# Fitting a nanobody to a cupin surface

A surface that mixes charged and nonpolar side chains poses a double problem: a binder must cover the greasy groups while finding partners for any charges it buries. The target, a cupin domain-containing protein from Dehalococcoidia, presents such a mixture on its loops and strands. Every structure and outcome here is a computed estimate, not a measurement.

Target sequence: MTTLDKLENIKHGPNIVELKPWKSIHDTITAPMITALGAKDIPESNLAIGFAYITKPETLGIETHQHPFDQWVFLIGGDGNNFLDFDADIEMYLDGETKKVNYPCYFFIPKGVAHCPLVIKRVGKPLIFIDARITEEASVRPS

Starting nanobody: EVQLVESGGGLVQAGGSLRLSCVASGIDIKYDELAWYRQPPGNERDWVATIFGRDTSYADSVKGRFTVSRDNAKNTLYLQMNSLEPEDTATYYCWDDFEKIWGQGTLVTVSS

Numbering is sequential along each chain rather than by an antibody scheme. All swaps are in the binder, and each variant is made from, and compared with, the best design so far.

## CDR3 and the edges of the site

The first variant is Tyr31Thr + Phe98Trp + Lys100Arg. Tyr31 rests on target Ala39 and Lys40, Phe98 on Leu37 and Ala48, and Lys100 on Trp22 and Asp27. Binding probably deteriorates sharply. No reliable pose emerges, and no single swap can be blamed.

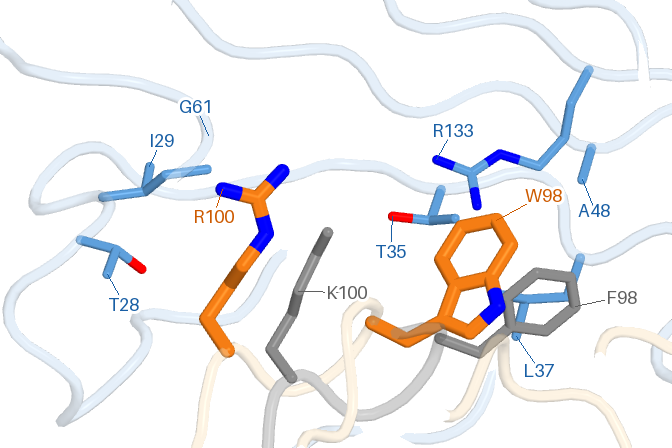
Phe98Trp and Lys100Arg near target Leu37, Ala48 and Arg133, with old side chains gray, new ones orange and target residues blue. The close-ups each come from a single predicted structure, whose polar contacts are dashed; the text follows the consensus of the predictions, so the two can differ.

In Arg54Lys + Glu99Asp, Arg54 has no steady partner, while Glu99 forms salt bridges with target Lys6 and Lys40. Once these swaps are made, predicted binding is far looser. The placement is uncertain; the shorter aspartate may fail to reach both lysines.

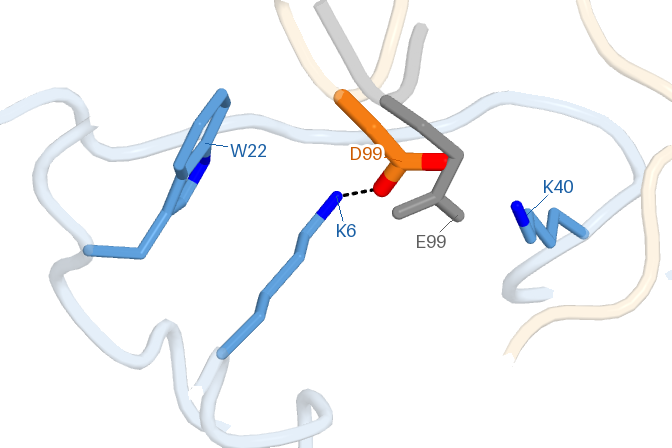
Glu99Asp with target Lys6, Trp22 and Lys40.

Tyr58Ser + Asp97His + Phe98Tyr alters a residue grazing target Gln66, a salt bridge to Arg133, and the ring against Leu37 and Ala48. The computed consequence is a large loss, with no dependable pose. Removing a counter-charge for the target's arginine is one plausible cause.

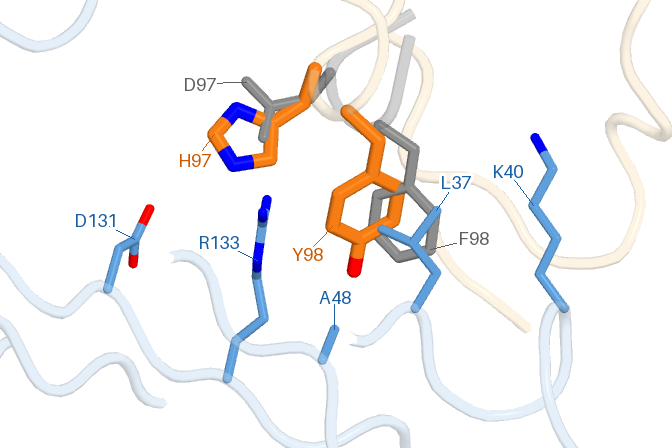
Asp97His and Phe98Tyr in superimposed models, near target Leu37, Ala48, Asp131 and Arg133.

Arg54Lys + Tyr58Met + Lys100Arg changes two peripheral residues and the lysine lying against target Trp22 and Asp27. Were the binder to take these on, binding would be expected to improve. Lys54 touches target Glu137, and Met58 still grazes Gln66. Arg100 keeps a backbone hydrogen bond to target Ser24 and adds a salt bridge to Asp27, perhaps through its longer reach. Credit cannot be divided, and all three swaps carry forward.

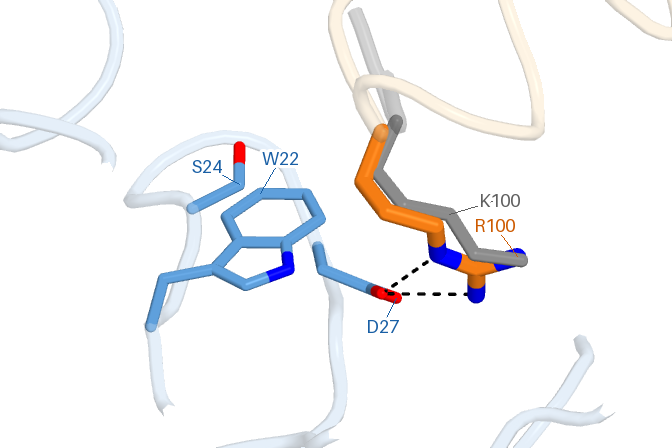
Lys100Arg with target Trp22, Ser24 and Asp27.

Lys54Asp + Ile101Val replaces the residues touching target Glu137 and His26, respectively. Should it be adopted, the model holds the target far more weakly. No convincing pose forms. Aspartate could repel the target's glutamate, and valine offers its histidine less surface.

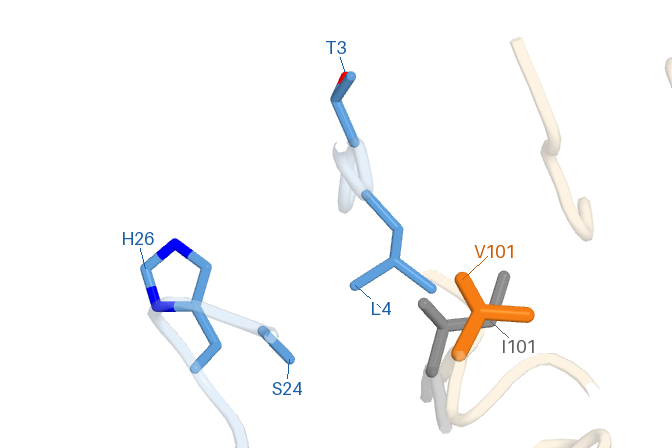
Ile101Val with target Leu4, Ser24 and His26.

## The acidic side chains of CDR1

In Asp28Asn + Asp32Tyr, Asp28 brushes target Lys40 and Asp32 forms a salt bridge with it. Binding probably deteriorates greatly. The pose is unresolved, but removing both negative charges beside a lysine is a likely cost.

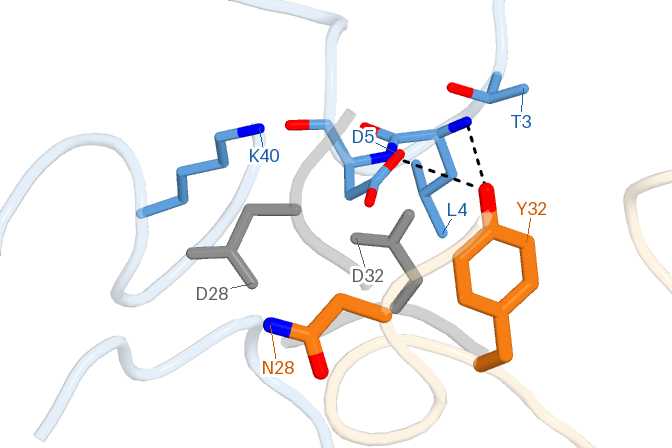
Asp28Asn and Asp32Tyr near target Leu4, Asp5 and Lys40.

Tyr31Val + Glu33Leu changes the ring on target Ala39 and Lys40, and a glutamate that hydrogen-bonds to His67, touches Phe69 and pairs with Arg133. With these swaps, the binder is predicted to bind much more loosely. Val31 retains both neighbors, but Leu33 keeps only target Phe69, and binder Phe98 loses contact with target Arg133. The missing polar bonds seem the likelier cause.

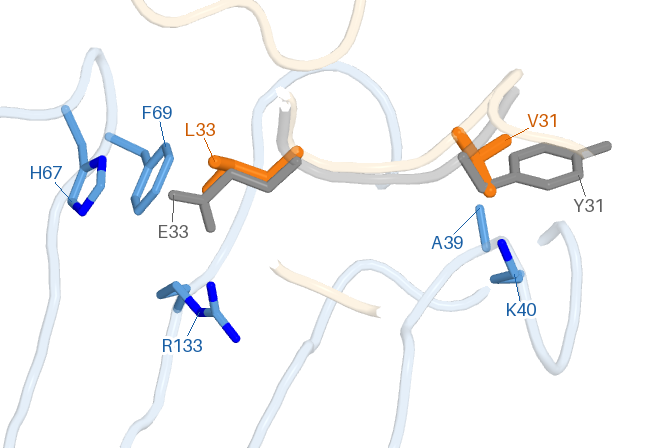
Tyr31Val and Glu33Leu with target Ala39, Lys40, His67, Phe69 and Arg133.

## Packing by CDR2 and CDR3

Thr50Ile + Lys54Leu + Met58Val replaces residues touching target Pro68, Glu137 and, lightly, Gln66. The modelled consequence is a large loss. Without a trustworthy pose, the contacts cannot explain it.

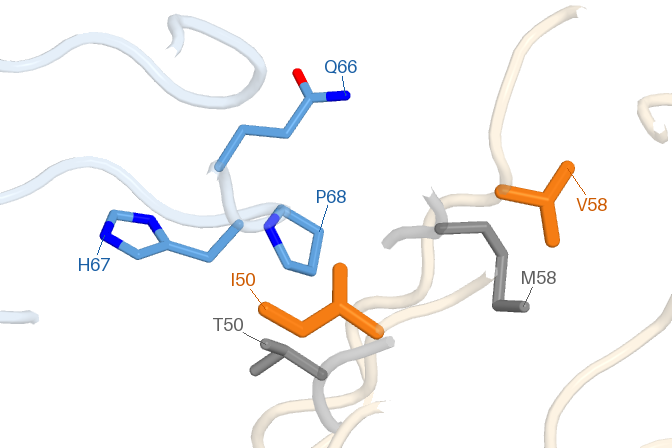
Thr50Ile and Met58Val with target Gln66, His67 and Pro68.

In Phe52Val + Arg100Tyr, Phe52 lies against target Phe69, Arg133 and Thr135, while Arg100 engages Trp22, Ser24 and Asp27. Were these adopted, a loss of binding would be expected. Val52 reaches only target Phe69, and Tyr100 trades its partners for Ile29. Binder Trp102 also loses its backbone hydrogen bond to target His26, so both loops appear less well anchored.

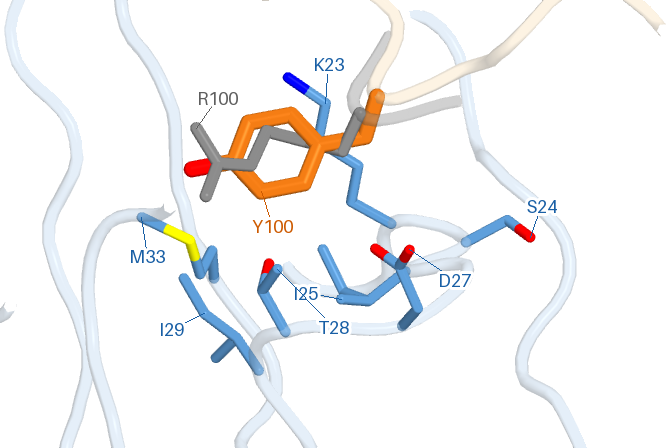
Arg100Tyr with target Ser24, Asp27 and Ile29.

Phe98Trp alone enlarges a ring now touching target Leu37, Ala48 and Arg133. Should it be adopted, the predicted hold is far weaker. Trp98 keeps target Leu37 and Ala48 but exchanges Arg133 for Thr35, and the backbone bond from binder Trp102 to target His26 disappears. In this setting, the larger ring may unsettle CDR3.

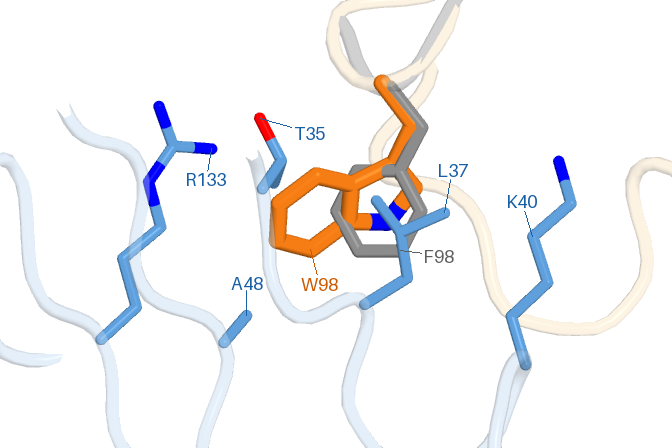
Phe98Trp with target Thr35, Leu37, Ala48 and Arg133.

Asp32Asn + Phe52Val alters the salt bridge to target Lys40 and the ring on Phe69, Arg133 and Thr135. Binding probably deteriorates. The binder docks differently, with Asn32 hydrogen-bonded to target Gln66 and Val52 against His65, suggesting that one or both old residues help fix its orientation.

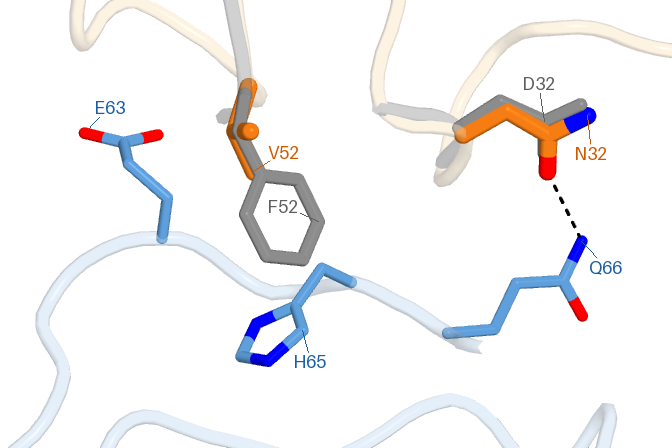
Asp32Asn and Phe52Val in superimposed models, with target Glu63, His65 and Gln66.

## From the target's Pro68 loop to its strands

Ser57Val replaces a serine that touches target Pro68 and hydrogen-bonds to the backbone of Gln66. Once it is adopted, the binder is predicted to bind more tightly. Val57 gives up that bond but nestles against target Gln66, His67 and Pro68, and the broader packing apparently outweighs the loss. This swap is kept.

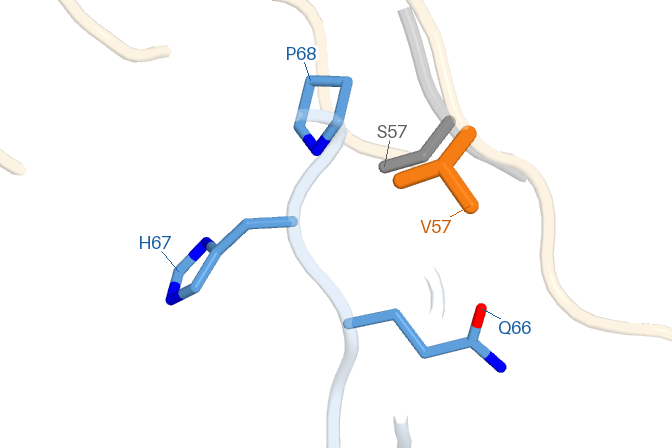
Ser57Val with target Gln66, His67 and Pro68.

Glu33Trp + Phe52Lys + Val57Tyr changes the partner of target His67 and Arg133, the ring on Phe69 and Thr135, and the valine on the Pro68 loop. The computed consequence is a severe loss, with no credible pose. Added bulk and a positive charge near the target's arginine could both contribute.

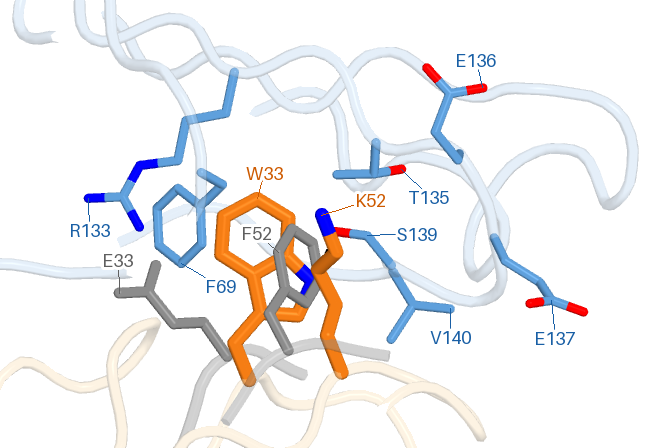
Glu33Trp and Phe52Lys near target Phe69, Arg133 and Thr135.

Val57Arg + Glu99Ile replaces that same valine and the glutamate bridging target Lys6 and Lys40. Were the binder to take this on, predicted binding would fall steeply. No firm pose results. Isoleucine cannot pair with the lysines, and arginine may fit the loop poorly.

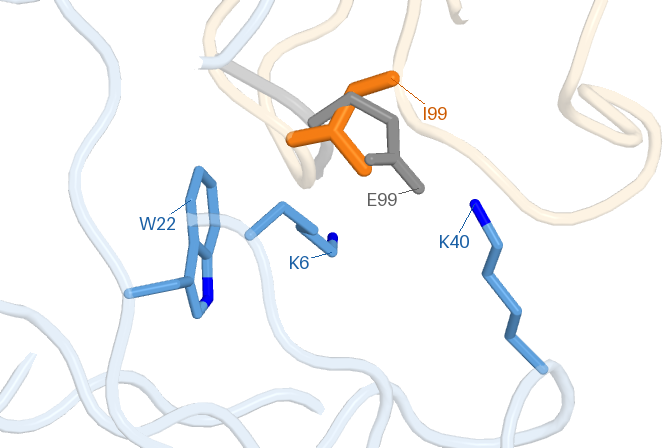
Glu99Ile in superimposed models, with target Lys6, Trp22 and Lys40.

Tyr31Thr + Phe98Trp shrinks the residue on target Ala39 and Lys40 and enlarges the one on Leu37 and Ala48. Should it be adopted, the target is expected to be held more tightly, and both swaps are kept. Thr31 retains its neighbors. Trp98 hydrogen-bonds to the target's Leu37 backbone and packs against Leu37, Lys40, Ala48, Phe69, Arg133 and Thr135. Binder Asp28 gains a backbone hydrogen bond to target Lys40, and Ile101 reaches Leu4, although Arg100 now sits near the like-charged target Arg133.

Threonine may make room for tryptophan, yet the same pair fared badly in the first variant, which lacked Lys54, Val57 and Met58. Its benefit therefore seems to depend on CDR2 as well.

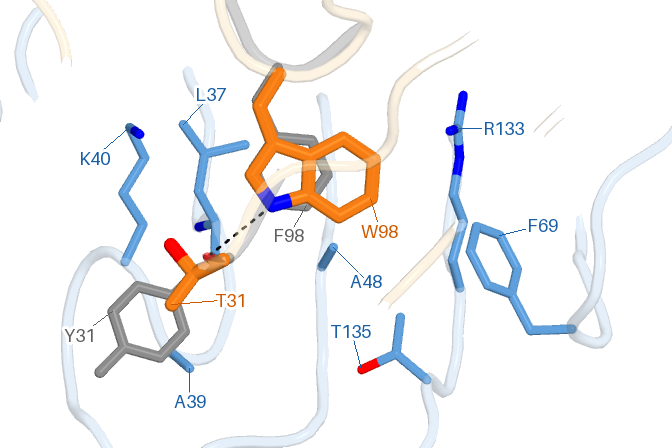
Tyr31Thr and Phe98Trp with target Leu37, Ala39, Lys40, Ala48, Phe69 and Arg133.

## What the target asks of a binder

The best design carries Tyr31Thr + Arg54Lys + Ser57Val + Tyr58Met + Phe98Trp + Lys100Arg. Its interface is confidently modelled, and its predicted binding is far better than that of the start.

Final nanobody: EVQLVESGGGLVQAGGSLRLSCVASGIDIKTDELAWYRQPPGNERDWVATIFGKDTVMADSVKGRFTVSRDNAKNTLYLQMNSLEPEDTATYYCWDDWERIWGQGTLVTVSS

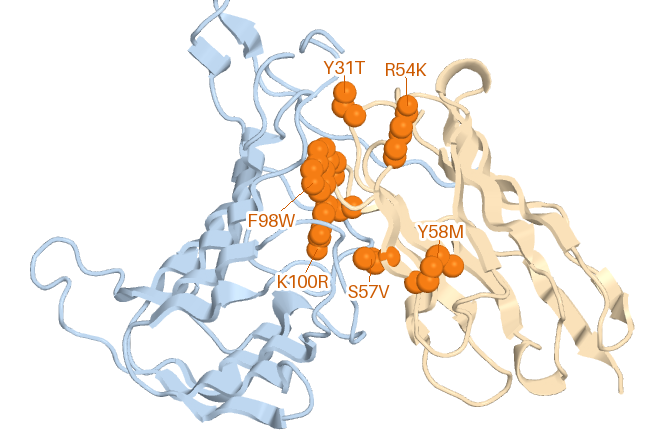
The final complex, with the target pale blue, the binder pale orange and side chains that differ from the start as orange spheres.

The predictions favor acidic side chains facing the target's positive charges: binder Asp32 and Glu99 for target Lys40, Glu99 also for Lys6, and Glu33 and Asp97 for Arg133. Every variant changing one of these fares worse, though always alongside other swaps. Binder Arg100 supplies the reverse pairing with target Asp27, and the untested framework residue Arg45 does so with Glu63.

Packing is favored from a compact valine at binder position 57 against target Pro68, phenylalanine at 52 against Phe69, and an aromatic ring at 98 against Leu37 and Ala48. Tryptophan suits 98 only in the company of Thr31 and the revised CDR2. The models argue against removing the paired charges, shrinking Phe52, or disturbing the backbone bonds from binder Arg100 and Trp102 to target Ser24 and His26.